# Side-chain recognition between a minibinder and an Ignisphaera aggregans metallopeptidase

The target was a metallopeptidase from Ignisphaera aggregans, or possibly one domain of it, and the binder was a helical miniprotein of 74 residues.

Target sequence: MLRYIIDRNIYDVLKDIVTTLDDVFSYILIDRVVVVRSYGSKTKALARIHALPSIWRYVLGKEAMYAIEVVDENFSKLGRDEQIKVLIHELLHIPFKFSGGLRGHGAYVNSRVVDRLYRIYISRKRING

Starting binder sequence: NALADAHIKDVEEAIRGMNANPEQAKKLKKVLKAFKKDLKKAIKAGASDDQLFDIYQFYKIELAVLKDKIEASQ

The two are predicted to dock like this:
Amino acid sequence: MLRYIIDRNIYDVLKDIVTTLDDVFSYILIDRVVVVRSYGSKTKALARIHALPSIWRYVLGKEAMYAIEVVDENFSKLGRDEQIKVLIHELLHIPFKFSGGLRGHGAYVNSRVVDRLYRIYISRKRING
Amino acid sequence: NALADAHIKDVEEAIRGMNANPEQAKKLKKVLKAFKKDLKKAIKAGASDDQLFDIYQFYKIELAVLKDKIEASQ
């Protein structure tokens, strides 16, 4: 049976990524992103991003929102460095206008961009941290 | 194109905020020139706002790398 919890610890990591990479991620409205941890999933995915559908935004009177799901069975096995890369990857799916859609894999959402952003993030954390 | 103009202004402002030496300034000028060229080409090809943002963000990543190198050289 699929089960979710709000993951404040991973949310704090996500917020730190967006703050540290603010020159690239300034368009991310972190207060409109939530992190959930899922249990009982059979997927091979490490994480998934969910956009609040437009009909529900209208019905609930909400702005665009995103949930980043970390799949405990797979995500918990990763070292922190790999967890950060997974979170960067999910952030890249969020479009510029924060429009409630998702960007697909391709020229922008790919492993090379993730690796570049990760190296910048780590470099800045060592200098400032 | 108003969106492209806004993206160009943001990149120009980011470059002006860097304390670049003459060699670094030459490299930043090349990056700005390449960015403007890619935006112009994309606009001629009928690019969407999201596609223009993809180009903008690619160059913001390039600039983040250069910003950190410039700060390290201070």

The target's site combined helical residues (Asp23, Val24, Val113, Arg116, Leu117, Ile120 and Arg124) with loop residues (Tyr27, Phe96, Lys97, Arg103, Ala107 and Tyr108). The binder faced it mainly through its third helix. However plausible, all structures and binding effects described here were computed, not measured. Each variant was made from, and compared with, the best design up to that point, called the working design.

(1) Glu62→Trp was predicted to lower the binder's affinity sharply. Glu62, on the third helix, had formed a salt bridge with the target's Arg116, and with tryptophan there the complex could not be modelled reliably. Exchanging a carboxylate for a bulky, neutral ring probably suited this positively charged neighbourhood poorly. The starting sequence remained the working design.

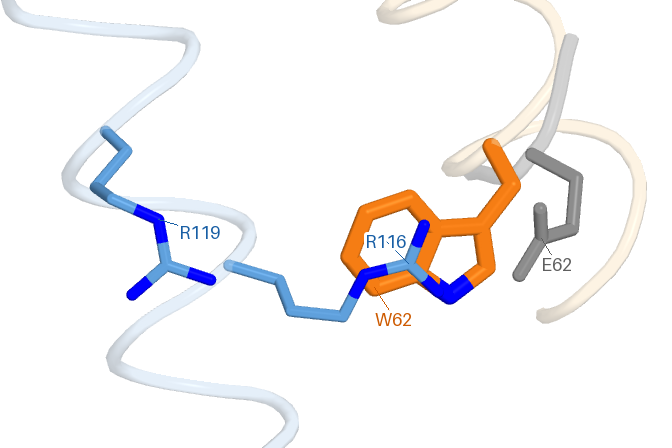
Glu62→Trp, laid onto the earlier design's pose near target Arg116 and Arg119, with the old side chain gray, the new one orange and target residues blue. Throughout, dashed lines are the polar contacts of just the one model drawn; the description keeps to bonds found in a majority of the models.

(2) The predicted consequence of Asp68→Glu was weakened binding. Asp68, late in the third helix, had lain against the target's Arg124 in a salt bridge. Glutamate kept that bridge, touched target Ile120 and hydrogen-bonded to target Ser123. Elsewhere, binder Lys60 met target Asp23, but binder Gln57 lost its hydrogen bond and packing with target Tyr108. That distant loss may have outweighed the gains, and aspartate stayed.

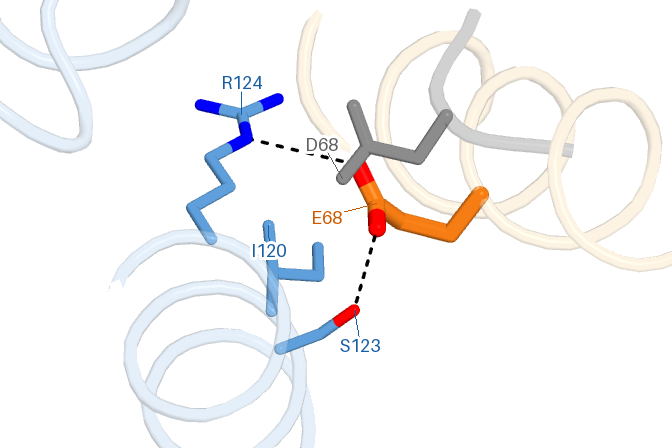
Asp68→Glu, with target Ile120, Ser123 and Arg124.

(3) Phe53→Met: predicted binding deteriorated severely against the working design. Phe53, early in the third helix, had rested against the target's Tyr27, Phe96 and Arg103. The variant had no dependable binding mode and was dropped. Methionine is hydrophobic too, but its flexible chain presumably could not replace a flat ring among these aromatic neighbours.

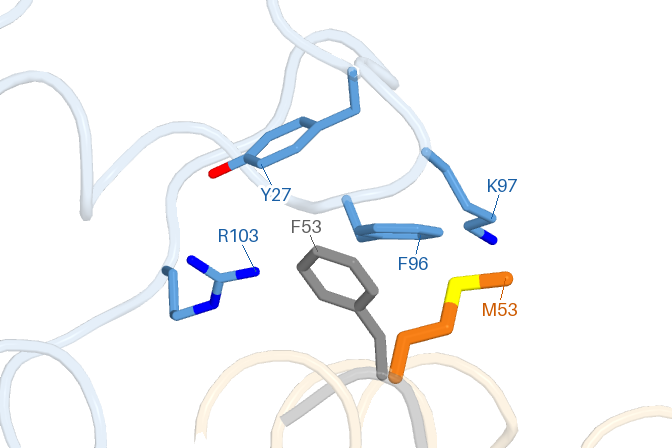
Phe53→Met, with target Tyr27, Phe96, Lys97 and Arg103.

(4) For Ala64→Asn, the model gave greatly impaired binding. Ala64, on the third helix, had only grazed the target's Asp23, Val24, Ile120 and Arg124, yet its replacement left the binder without a credible placement. A larger, polar side chain may not have fitted so close to the target surface. Alanine was retained.

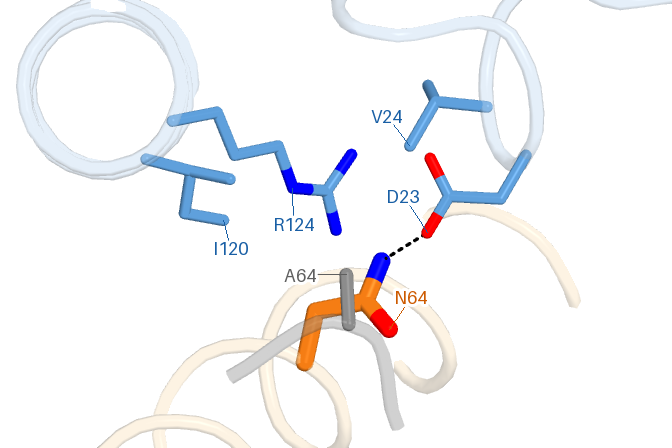
Ala64→Asn, with target Asp23, Val24, Ile120 and Arg124.

(5) As far as predicted binding went, Ile61→Val was detrimental. Ile61, midway along the third helix, had nestled against the target's Val24, Tyr108 and Leu117. Valine kept Val24 and Leu117 but touched Arg116 in place of Tyr108, while binder Asp49 gained contact with target Lys97. One carbon smaller, valine probably filled this hydrophobic patch less completely, and it was not kept.

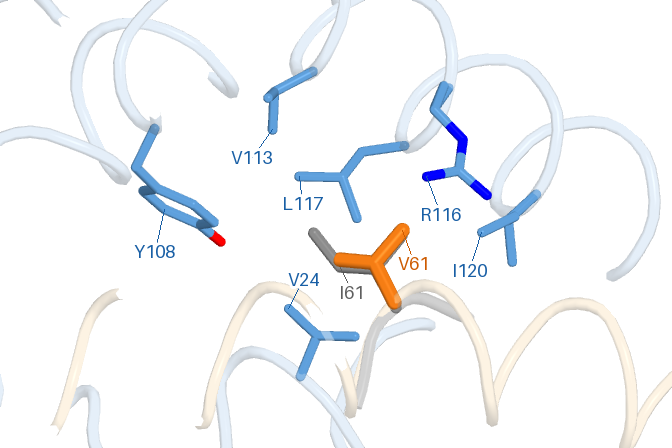
Ile61→Val, with target Val24, Tyr108, Val113, Arg116, Leu117 and Ile120.

(6) For binding to the target, Phe53→Ile was computed to be highly detrimental. Isoleucine touched the target's Phe96 and Lys97 but gave up Tyr27 and Arg103. Binder Gln57 gained contact with target Phe96 and lost its hydrogen bond to Tyr27. Even relief of a like-charge approach between binder Lys67 and target Arg124 did not compensate. The branched chain apparently lacked the ring's reach, and the variant was discarded.

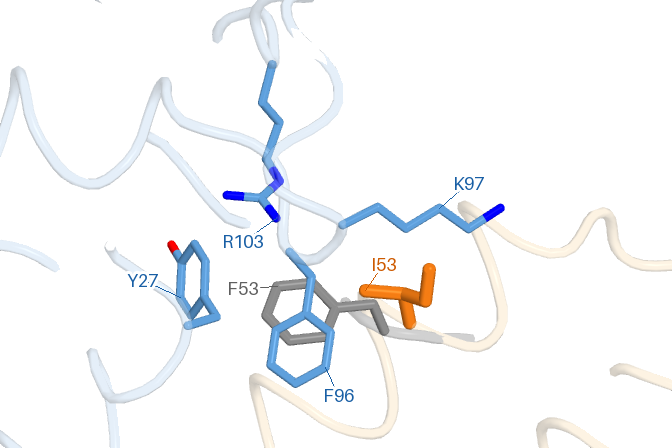
Phe53→Ile, with target Tyr27, Phe96, Lys97 and Arg103.

(7) Phe53→Lys lowered predicted affinity steeply, and no trustworthy complex emerged. The mutation removed the ring that had met the target's Tyr27 and Phe96 and introduced a positive charge near its Lys97 and Arg103. Lost packing and repulsion could both have contributed. The working design was unchanged.

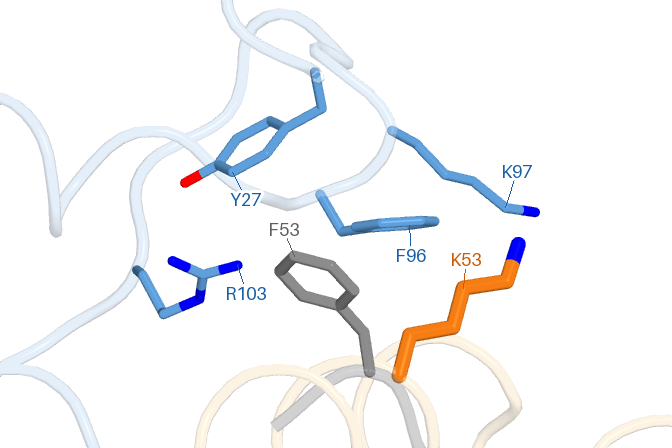
Phe53→Lys, with target Tyr27, Phe96, Lys97 and Arg103.

(8) The consequence of Phe53→Tyr, as modelled, was drastically weakened binding, with the binder's placement left uncertain. Tyrosine preserved the ring and added only a hydroxyl, so aromatic character alone was evidently insufficient. A polar group at the ring's tip may have been hard to accommodate, although no contacts were available to confirm this. The mutation was rejected.

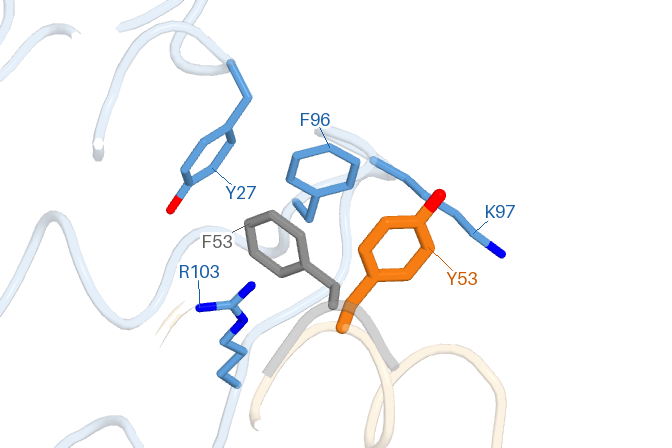
Phe53→Tyr, with target Tyr27, Phe96, Lys97 and Arg103.

(9) Asp50→Glu: predicted binding improved over the working design. Asp50, near the start of the third helix, had made no lasting contact with the target. Glutamate formed a salt bridge with target Arg103, which already paired with binder Asp54. The extra methylene apparently brought the charge within reach, offsetting lost packing between binder Gln57 and target Tyr27. This variant became the working design.

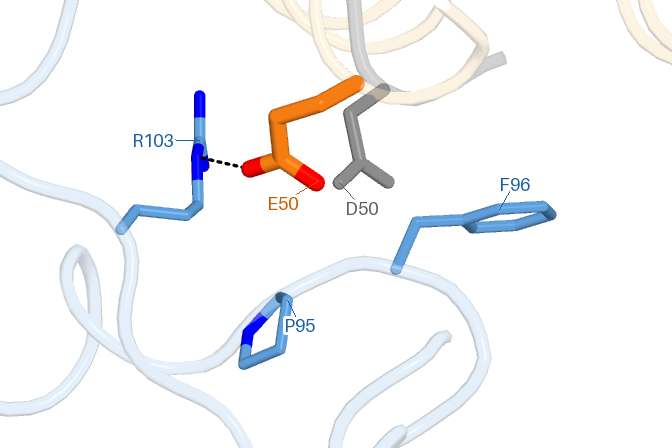
Asp50→Glu, with target Pro95, Phe96 and Arg103.

(10) For Phe53→Trp, the model returned improved binding. Tryptophan kept the target's Tyr27 and Phe96 and touched Tyr108 instead of Arg103. Its broader ring system plausibly spanned these aromatic residues better, without tyrosine's projecting hydroxyl. The gain came although binder His7, on the first helix, lost contact with target Phe96, and binder Glu62 lost its salt bridge to target Arg116. Trp53 was carried forward alongside Glu50.

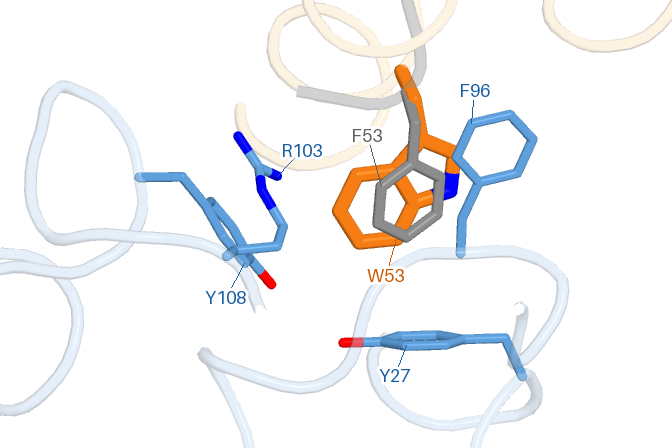
Phe53→Trp, with target Tyr27, Phe96, Arg103 and Tyr108.

(11) As far as computed binding went, Lys60→Arg was very harmful. Lys60, on the third helix, had only brushed the target's Asp23 and Val24, and the arginine variant could not be positioned with confidence. Charge was conserved, so the bulkier guanidinium group may have been responsible, but the sparse contacts did not explain so large an effect. Lysine stayed.

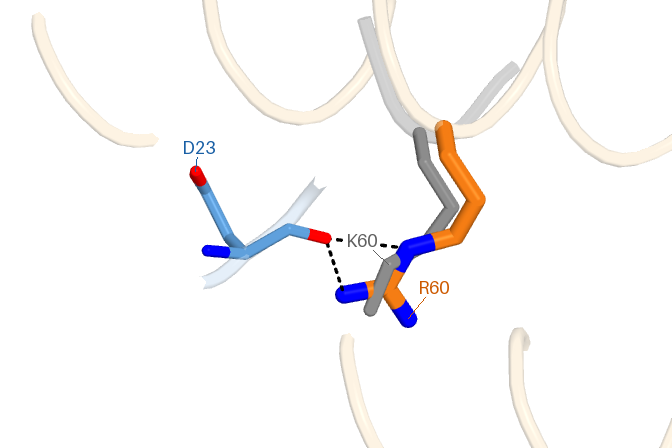
Lys60→Arg, with target Asp23.

(12) For predicted binding, Asp54→Arg was strongly detrimental. The salt bridge from this third-helix position to the target's Arg103 disappeared, and the new arginine merely skimmed target Ala107 and Tyr108. The binder shifted: its Gln57 lost hydrogen bonds to target Tyr108 and the Val24 backbone, and its Phe58 left Tyr108. Binder His7 and Tyr56 met target Phe96, and the bridge from binder Glu62 to target Arg116 returned, but these did not compensate. Charge reversal beside Arg103 probably drove the displacement, and Asp54 was retained.

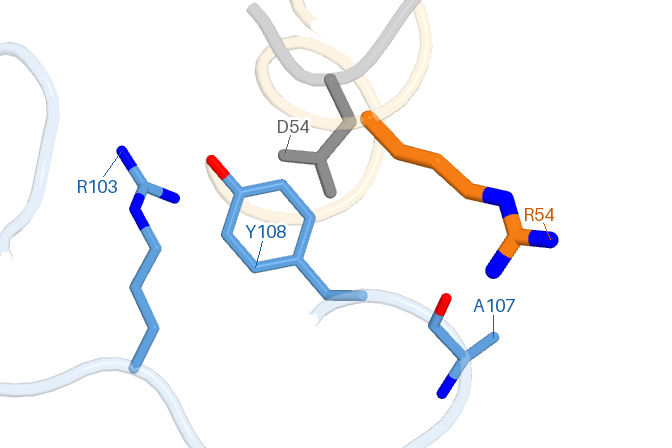
Asp54→Arg, with target Arg103, Ala107 and Tyr108.

(13) Asp68→Met cut predicted affinity heavily and left no convincing bound arrangement. Neutral methionine could not reproduce aspartate's salt bridge to the target's Arg124. Together with the milder setback from glutamate, this suggested that the position needed a negative charge, preferably on a short side chain. The variant was set aside.

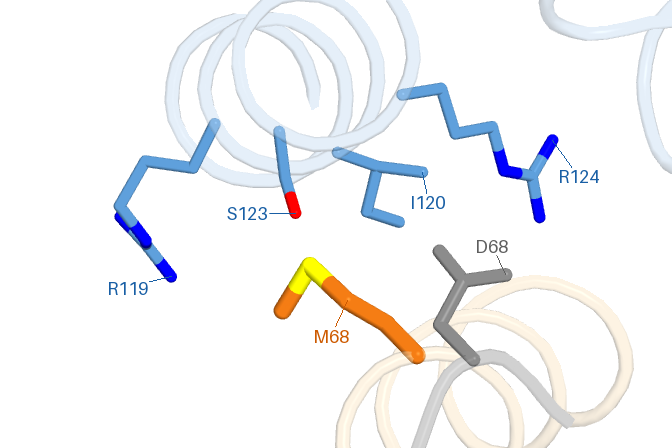
Asp68→Met, with target Arg119, Ile120, Ser123 and Arg124.

(14) The expected consequence of Val65→Glu was strengthened binding. Valine, on the third helix, had contacted only the target's Ile120. Glutamate preserved that contact, lay along target Arg116 and formed a salt bridge with it. Its methylenes seemingly took over valine's nonpolar role while its carboxylate engaged the arginine that binder Glu62 had released. Glu65 joined Glu50 and Trp53 in the working design.

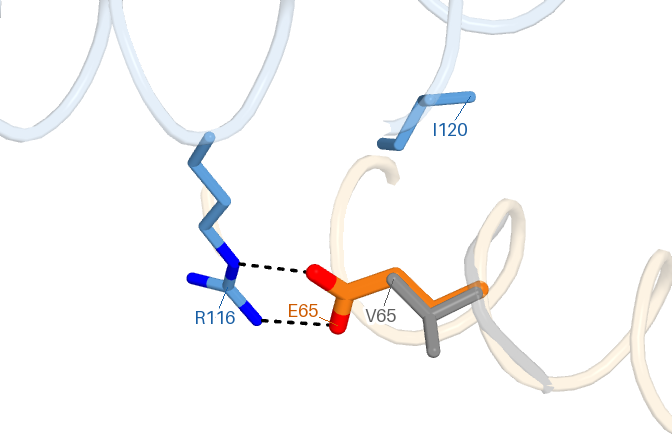
Val65→Glu, with target Arg116 and Ile120.

(15) Asn19→Pro: predicted binding held about steady against the working design. The position lay in a binder loop, and neither residue made a persistent contact with the target. Proline restricts the backbone, but this loop appeared to tolerate it. With no clear advantage, the mutation was not adopted.

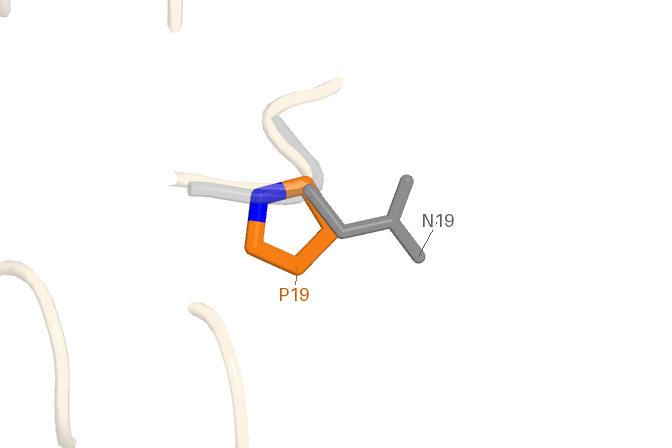
Asn19→Pro, with no target residue close enough to be drawn.

(16) For Trp53→Phe, the model indicated impaired binding. The restored phenylalanine still met the target's Tyr27 and Phe96 but exchanged Tyr108 for Arg103. Tryptophan's advantage thus persisted with Glu65 in the binder, supporting the inference that its reach to Tyr108 mattered. Trp53 remained.

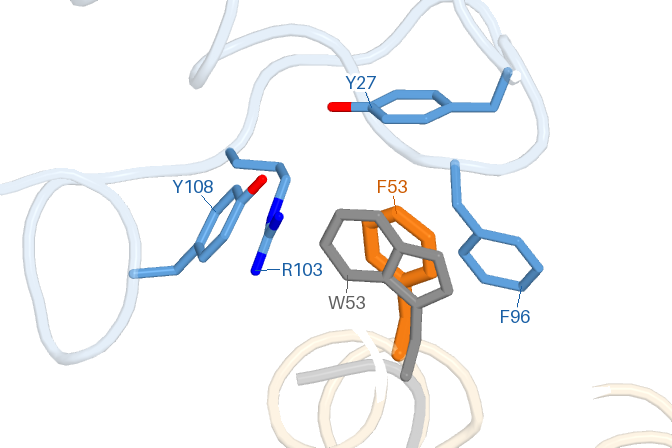
Trp53→Phe, with target Tyr27, Phe96, Arg103 and Tyr108.

(17) As far as modelled binding went, Glu50→Lys was severely detrimental. Glutamate had lain against the target's Arg103 in a salt bridge, whereas lysine found no stable partner. A neighbouring bridge between binder Asp49 and target Lys97 also vanished. As at binder position 54, a positive charge seemed ill suited to this basic region, and glutamate was kept.

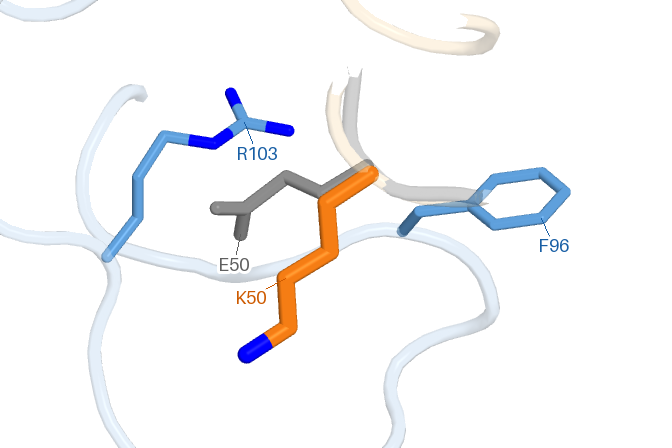
Glu50→Lys, with target Phe96 and Arg103.

(18) For binding to the target, Glu62→Gln was predicted to be detrimental. By this stage Glu62 made only marginal contact with the target's Arg116, and glutamine did the same, so direct contacts did not account for the decline. Removing the charge may have weakened longer-range attraction to the basic surface, consistent with the tryptophan result. Glu62 was retained.

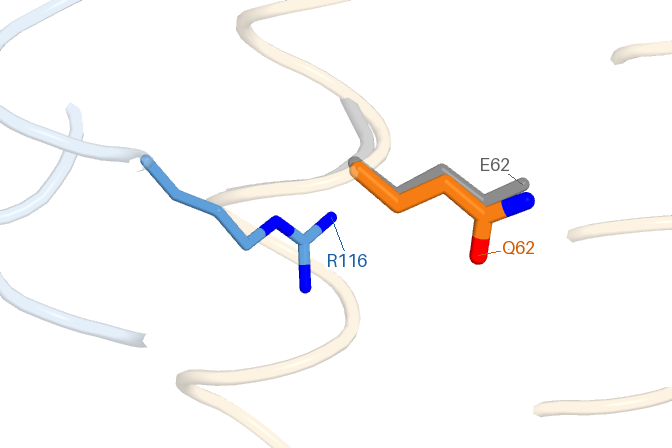
Glu62→Gln, with target Arg116.

The best design overall was variant 14, carrying Asp50→Glu/Phe53→Trp/Val65→Glu. Its predicted binding was far better than that of the starting design, and its interface was modelled with confidence.

Final binder sequence: NALADAHIKDVEEAIRGMNANPEQAKKLKKVLKAFKKDLKKAIKAGASDEQLWDIYQFYKIELAELKDKIEASQ

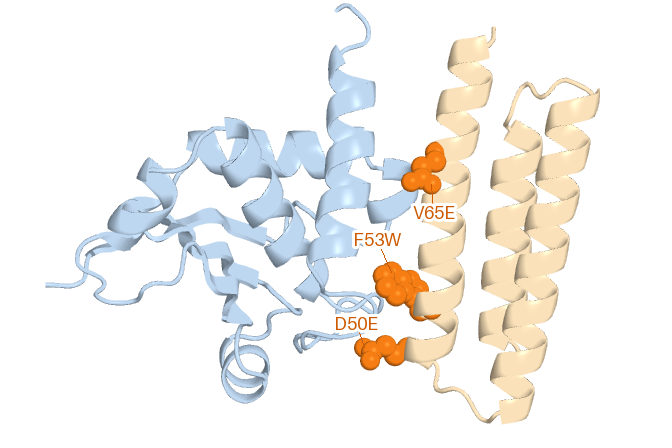
The whole final complex, with the target pale blue, the binder pale orange and the side chains that differ from the start as orange spheres.

For this target, the predictions favored a helix with a largely hydrophobic centre and acidic residues toward both ends. At one end, binder Asp49 paired with target Lys97, and binder Glu50 and Asp54 with target Arg103. At the other, binder Glu65 paired with target Arg116, and binder Asp68 with target Arg124, with Glu62 best left acidic nearby. Length mattered as well as charge: glutamate was preferred at position 50 and aspartate at 68.

Between these anchors, the predictions favored tryptophan at binder position 53, against target Tyr27, Phe96 and Tyr108, and isoleucine over valine at 61, against target Val24, Arg116 and Leu117. Binder Gln57 hydrogen-bonded to target Tyr108 and the Val24 backbone, and binder Phe58 covered target Ala107, Tyr108 and Val113, although neither was mutated. Binder Lys60 hydrogen-bonded to the backbone of target Asp23.

The changes to avoid, on these predictions, were positive charges at binder positions 50 and 54, neutral residues at 62 and 68, nonaromatic residues or tyrosine at 53, and larger side chains in place of Lys60 or Ala64, however light their contacts had appeared.